# Mutations in a minibinder against a Luteococcus HPr domain-containing protein

The target was an HPr domain-containing protein from Luteococcus.

Target sequence: MRQQTVTVTIPGGIHARIAAELAAVVAAHTSSVFLMAGRMTSLARSWEVLGLGVSQGEQVTVIADGRDEEQALAAVVALLGH

Starting binder sequence: SNKAVSDIVYNAAKKIIEEGGGSFSEDDEKEVLKEVESRLKKRGIKVEKRHLRIQIRAYAAYILRQLANQ

In silico complex, binder last:
Amino acid sequence: MRQQTVTVTIPGGIHARIAAELAAVVAAHTSSVFLMAGRMTSLARSWEVLGLGVSQGEQVTVIADGRDEEQALAAVVALLGH
Amino acid sequence: SNKAVSDIVYNAAKKIIEEGGGSFSEDDEKEVLKEVESRLKKRGIKVEKRHLRIQIRAYAAYILRQLANQ
């Protein structure tokens, strides 16, 4: 299991288009990927990420677990905090 | 729901860390998993055991970081 905390730099935060991009990125990997914002977690490929309520400039922790966890982590981090 | 699972996992992890004086062992993880599975079963909520372990470890790390910042 690998994890990294990032500041979300996306204008508008984690909105519907970003949720779709997360799902596409995670689908390219075999690892399970979670986002954690405060006391809330969601699978990164789930539309429930919109319920995290993450705005631009707020932090999330990306958690990846699986065979390609380092690659999955890097891909999601790049999407959110690039 | 996602909130119910998150609350159950967080509260179980927090309780065991506080009772253990700010530590979280592999045996603590197993105990939290048993408690969380029991509570979710009573609510009719199904979550993969692997996903519960990931969430337990993530919340334990979060709680321990908060304690270290006091």

All structures and outcomes described here were predicted by computer, and none was measured.

(1) Binder histidine 51, in helix 3, was changed to glutamine. The histidine had hydrogen-bonded to target Ser32 and rested against target Phe34 and Leu43. Predicted binding was reduced, and the starting design remained the parent. The mutant could not be placed reliably on the target, so its contacts were unknown. Glutamine can form hydrogen bonds, but may have been a poor substitute for a ring beside two hydrophobic residues.

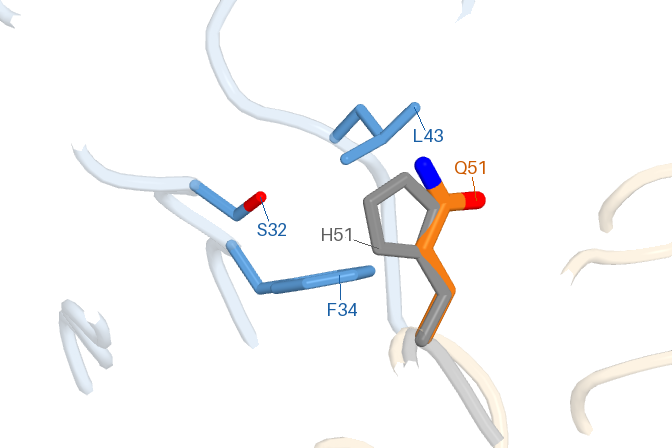
Binder histidine 51 (gray) to glutamine (orange), with target Ser32, Phe34 and Leu43 in blue. In every panel, a dashed line is a polar contact in that particular model; a bond that most other predictions lack is treated as absent in the text.

(2) Binder glutamine 55, which lay against target Phe34 and hydrogen-bonded to target Thr41 from helix 3, was changed to tryptophan. The mutation reduced predicted binding and was dropped. No dependable model of the complex emerged. The bulky indole probably could not fit this site or reproduce the bond made by the amide.

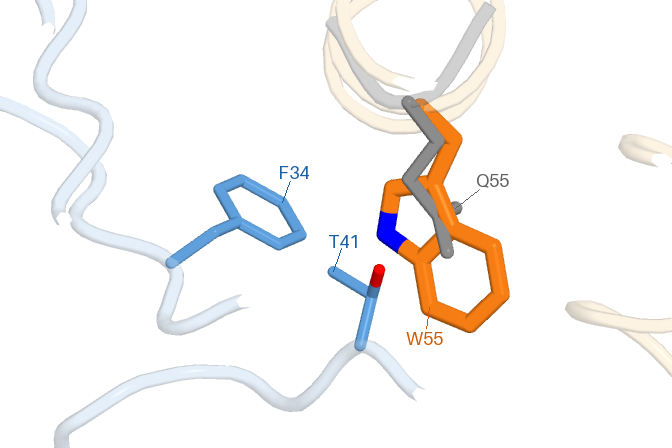
Binder glutamine 55 to tryptophan, with target Phe34 and Thr41.

(3) Two binder mutations were combined: histidine 51 to leucine and arginine 57 to leucine. His51 had contacted target Ser32, Phe34 and Leu43, and Arg57 had touched target Met1. Predicted binding was reduced, so the parent was kept. The mutant's position on the target was uncertain. Leucine cannot hydrogen-bond to Ser32, which offered one explanation, but either mutation could have been responsible.

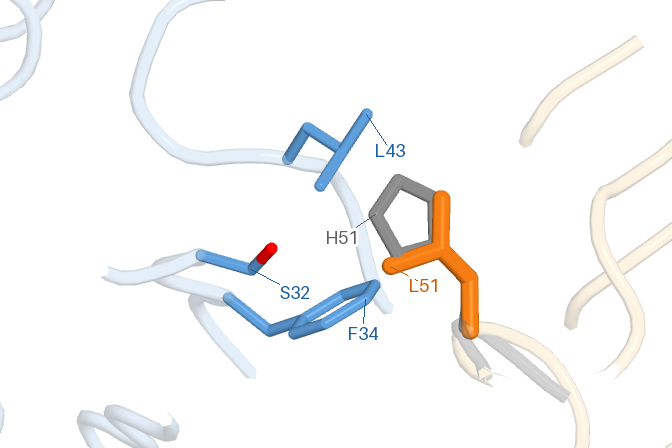
Binder histidine 51 to leucine, with target Ser32, Phe34 and Leu43.

(4) Binder valine 9 was changed to isoleucine, arginine 57 to lysine and alanine 58 to valine. Val9, in helix 1, had made no lasting target contact, while Arg57 and Ala58 had touched target Met1 and Ile63, respectively. Predicted binding improved, and this mutant became the parent. Lys57 still met Met1, Val58 reached target Met36 as well as Ile63, and binder Tyr62 gained contact with target Arg39. Valine plausibly filled the hydrophobic patch better than alanine, although its effect was not isolated.

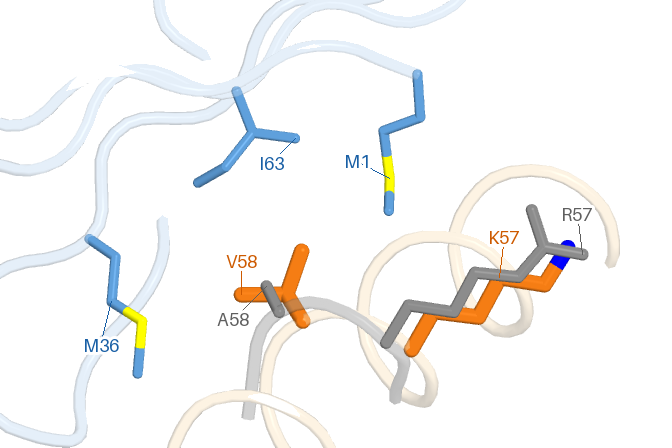
Binder alanine 58 to valine and arginine 57 to lysine, with target Met1, Met36 and Ile63.

(5) Binder serine 6, in helix 1, was changed to tyrosine. The serine had touched target Met40 and hydrogen-bonded to the backbone of target Thr41. Predicted binding was essentially unchanged, and the parent was retained. The tyrosine lay across target Arg39, Met40 and Thr41 without that bond, suggesting that broader packing roughly offset the lost polar contact.

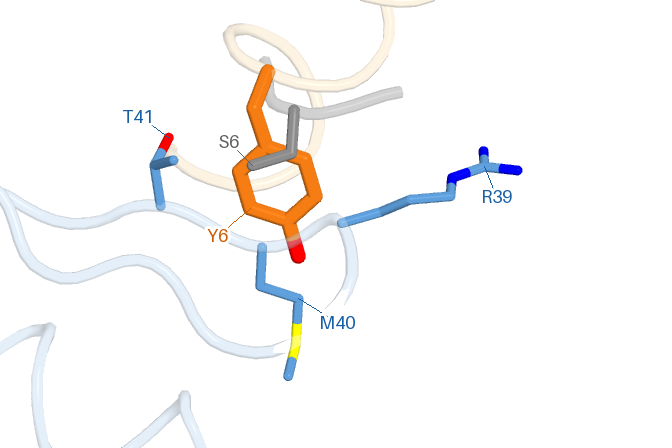
Binder serine 6 to tyrosine, with target Arg39, Met40 and Thr41.

(6) This mutant changed binder aspartate 7 to glutamate, valine 58 to phenylalanine and tyrosine 59 to histidine. In the parent, Asp7 formed a salt bridge with target Arg39, and Val58 touched target Met36 and Ile63. Tyr59 lay against target Met36, Arg39 and Thr41, hydrogen-bonding to the backbone of the latter two. Together the mutations reduced predicted binding and were discarded. Glu7 lost the salt bridge, Phe58 contacted target Met1, Gln3 and Ile63, and binder Ile54 also reached Met1. His59 kept Met36 and Arg39 and bonded to Thr41, but lacked the backbone bonds. The missing salt bridge or a poor fit of phenylalanine beside Met36 may have contributed, but the three effects could not be separated.

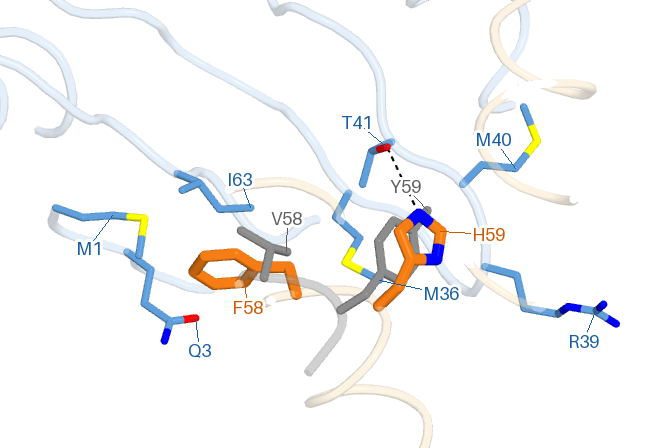
Binder tyrosine 59 to histidine and valine 58 to phenylalanine, with target residues including Met1, Gln3, Met36, Arg39, Thr41 and Ile63.

(7) Binder lysine 30, a helix 2 residue with no consistent target contact, was changed to arginine. Predicted binding stayed about the same, and the mutation was not kept. Arginine did not engage the target either, so the exchange presumably just preserved a charge outside the interface.

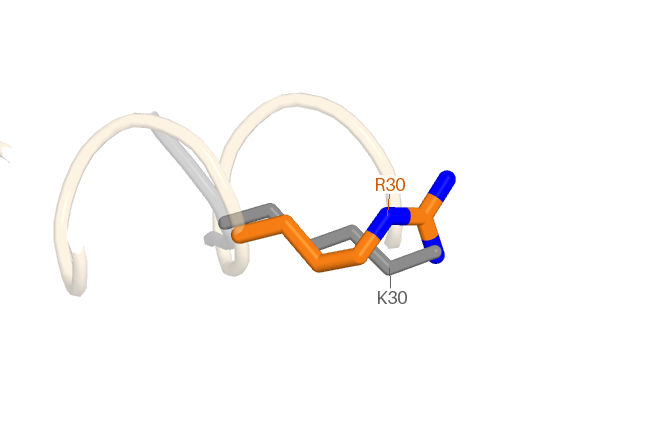
Binder lysine 30 to arginine, with no target residue near enough to be drawn.

(8) Binder alanine 61, in helix 3, was changed to glutamine. The alanine had no regular partner on the target. Predicted binding was improved, and the mutation was carried forward. Gln61 formed a hydrogen bond with target Gln3. The longer, polar side chain probably extended the interface to a group that alanine could not reach.

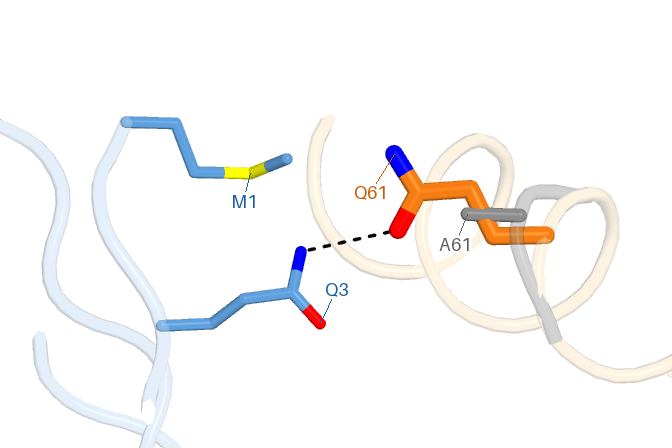
Binder alanine 61 to glutamine, with target Met1 and Gln3.

(9) Binder tyrosine 62, which rested on target Met36, Gly38 and Arg39 from helix 3, was changed to aspartate. This reduced predicted binding, and the tyrosine was retained. Asp62 made no stable target contact, even with the oppositely charged Arg39. A short carboxylate apparently could not replace the broad surface that the ring presented to this strand and loop.

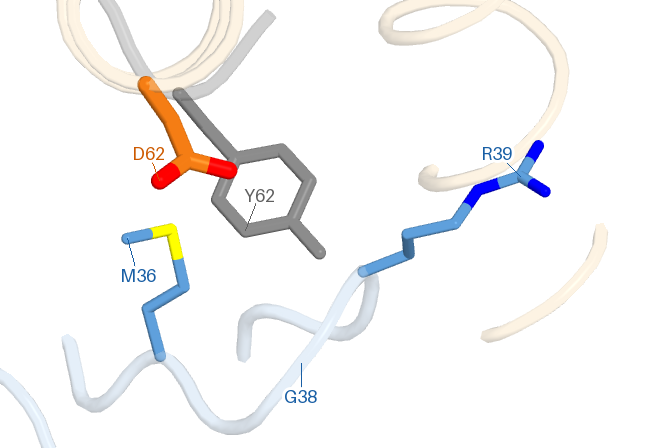
Binder tyrosine 62 to aspartate, with target Met36, Gly38 and Arg39.

(10) In binder helix 1, serine 6 to tyrosine was paired with lysine 15 to arginine. Ser6 had contacted target Met40 and the Thr41 backbone, whereas Lys15 had no persistent contact. The pair improved predicted binding and gave the new parent. Tyr6 leaned on Met40, and Arg15 stayed off the target. Binder Lys3 lost its contact with Met40, and binder Arg50 its hydrogen bond to target Ser32. These contacts did not explain the gain. Since Tyr6 alone had been neutral, Arg15 or the combination, now alongside Gln61, may have mattered.

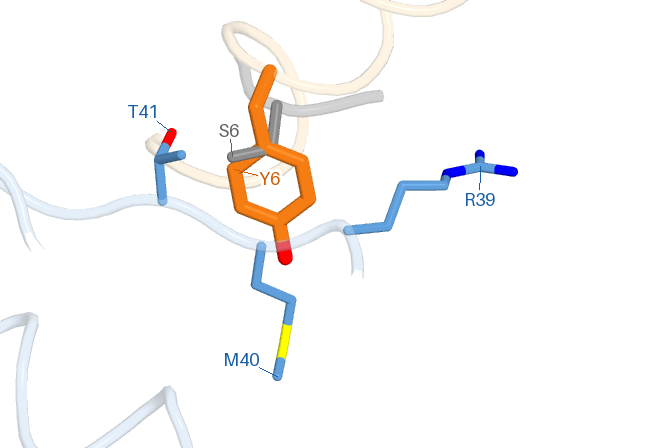
Binder serine 6 to tyrosine, shown beside target Arg39, Met40 and Thr41.

(11) Binder tyrosine 6 was changed to asparagine and glutamate 26 to arginine. Tyr6 had lain against target Met40, while Glu26, in helix 2, had not engaged the target. With predicted binding practically unchanged, the parent stood. Asn6 hydrogen-bonded to the backbone and side chain of target Thr41, binder Tyr59 lost a bond to that residue, and Arg26 found no partner. Position 6 again seemed able to trade packing for hydrogen bonding.

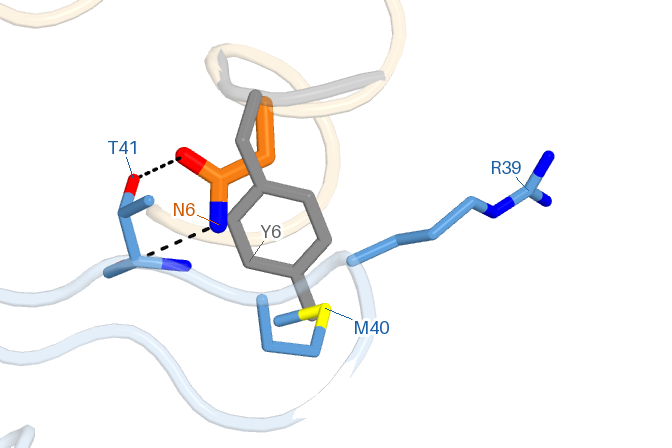
Binder tyrosine 6 to asparagine, with target Arg39, Met40 and Thr41.

(12) Binder glutamate 48, in a loop, was changed to leucine, and binder isoleucine 63, in helix 3, to valine. Neither had been in sustained contact with the target. Predicted binding improved, and both mutations were kept. The new side chains also stayed off the target, but binder Asn2 gained a hydrogen bond to target Glu48, and binder Arg50 regained its bond to target Ser32. The effect was probably indirect, perhaps a shift in how the helices sat, and could not be assigned to either mutation.

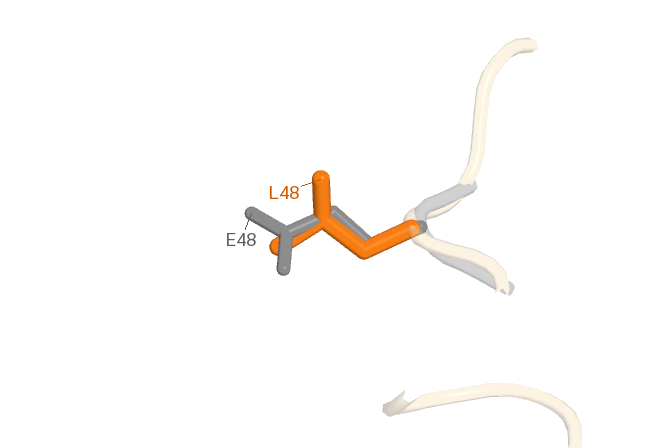
Binder glutamate 48 to leucine, with no target residue close enough to be shown.

(13) Binder asparagine 2, in helix 1, was changed to tyrosine and glutamine 55 to isoleucine. Asn2 had hydrogen-bonded to the target's Thr41 backbone and Glu48, also resting against the latter. Gln55 had touched target Phe34 and bonded to Thr41. Predicted binding was greatly reduced, and the mutant was set aside. Tyr2 only grazed Glu48, and Ile55 kept Phe34 but lost the hydrogen bond. Binder Tyr6 moved from target Met40 to Ser42, and binder Tyr59 lost its packing and backbone bond with Thr41. Removing two amides likely disrupted the polar network around Thr41, although their separate shares were unknown.

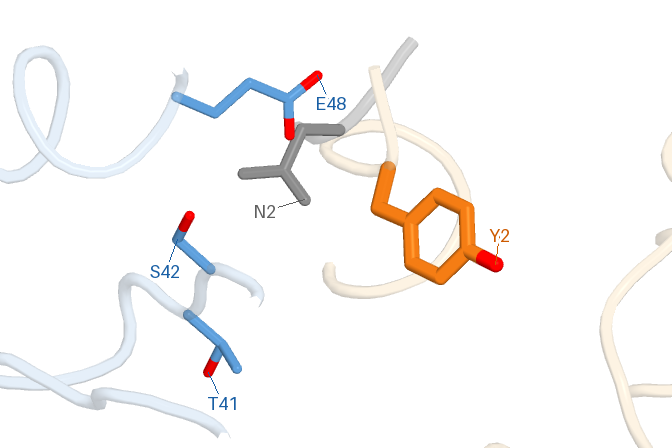
Binder asparagine 2 to tyrosine, with target Thr41, Ser42 and Glu48.

(14) Binder asparagine 2 to serine was combined with histidine 51 to leucine. Asn2 had bridged the target's Thr41 backbone and Glu48, and His51 had contacted target Ser32, Phe34 and Leu43. A large reduction in predicted binding followed, leaving the parent in place. Ser2 held only the hydrogen bond to Glu48, while Leu51 kept Phe34 and Leu43 but not Ser32. Because the hydrophobic contacts at position 51 survived, the loss of one or both bonds to Thr41 and Ser32 was the likely cause.

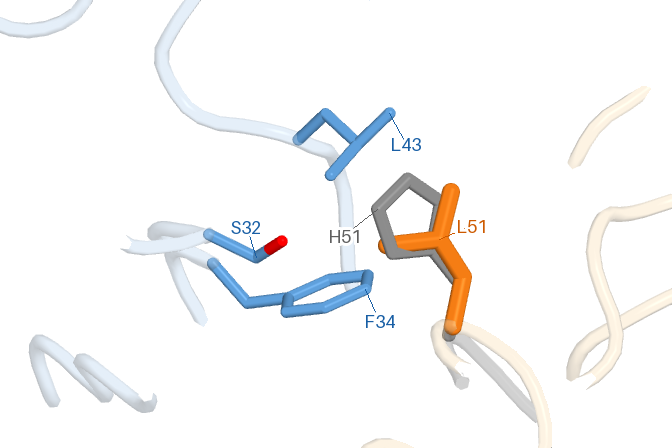
Binder histidine 51 to leucine, shown beside target Ser32, Phe34 and Leu43.

(15) Binder arginine 50, in helix 3, was changed to lysine. The arginine had formed a salt bridge with target Asp65 and hydrogen bonds to that residue's backbone and to target Ser32. Predicted binding showed no clear change, and the parent was kept. Lys50 made only marginal contact with Serine 32 of the target. The contacts did not account for this tolerance, though exposed polar interactions often add little because water competes for them.

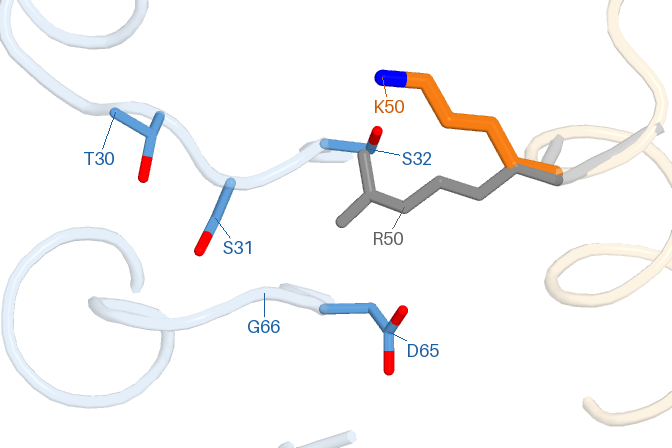
Binder arginine 50 to lysine, with target Thr30, Ser31, Ser32, Asp65 and Gly66.

(16) Binder glycine 20, in helix 1, was changed to alanine and tyrosine 59 to threonine. Gly20 had no regular target contact, whereas Tyr59 had lain against target Met36, Arg39 and Thr41 and hydrogen-bonded to the latter two. Predicted binding was improved, and both mutations were adopted. Ala20 stayed off the target, and Thr59 scarcely reached Thr41. Binder Asn2 gained contact with target Ser42, while binder Tyr6 and Tyr62 lost contact with target Thr41 and Met36, respectively. These mostly lost contacts left the gain unexplained. Alanine may have stabilized its helix, or the smaller threonine may have let the binder settle differently.

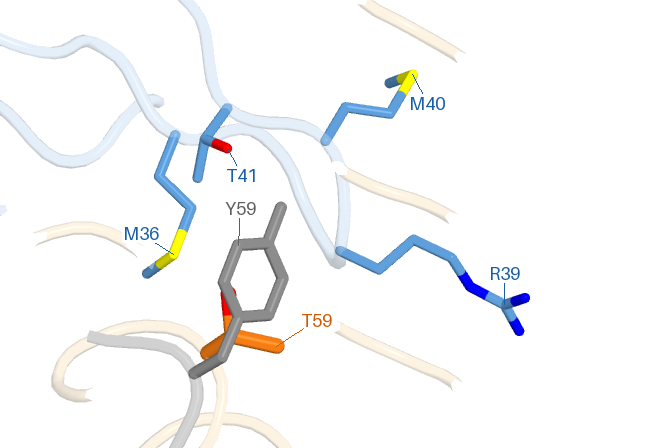
Binder tyrosine 59 to threonine, with target Met36, Arg39, Met40 and Thr41.

Mutant 16 was the best design overall, with a confidently modelled interface and greatly improved predicted binding relative to the start.

Final binder sequence: SNKAVYDIIYNAAKRIIEEAGGSFSEDDEKEVLKEVESRLKKRGIKVLKRHLRIQIKVTAQYVLRQLANQ

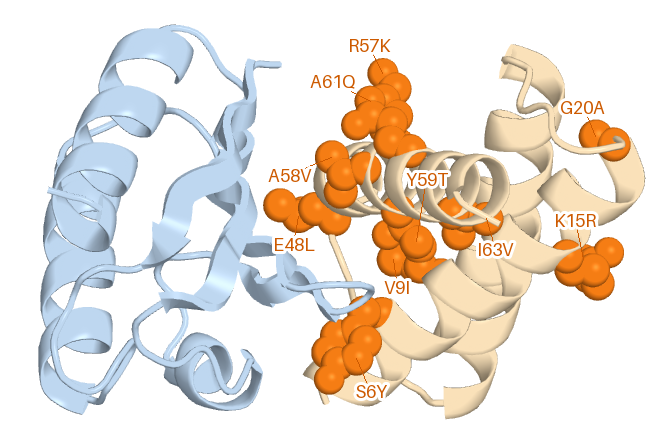
The final complex, with the target in pale blue, the binder in pale orange and side chains that differ from the start as orange spheres.

The predictions favored a binder whose helix 3 combined packing with hydrogen bonds across the target's strands. Binder His51 and Gln55 did both, lying against target Phe34 while bonding to target Ser32 and Thr41, respectively. Medium-sized hydrophobic residues suited binder positions 54 and 58, with isoleucine on target Phe34 and valine on target Met1, Met36 and Ile63. Position 61 benefited from a glutamine reaching target Gln3, and position 62 favored an aromatic ring over target Gly38 and Arg39. In binder helix 1, the favored arrangement had Asn2 linking the target's Thr41 backbone and Glu48, with Tyr6 and Tyr10 against target Met40 and Arg39.

Binder position 6 tolerated small polar or aromatic residues, position 50 tolerated lysine, and Tyr59 was dispensable, at least alongside Ala20. The predictions disfavored glutamine at binder position 51, tryptophan at 55 and aspartate at 62, as well as the combination containing phenylalanine at 58. Above all, they argued against replacing Asn2 while also exchanging His51 or Gln55 for a purely hydrophobic side chain.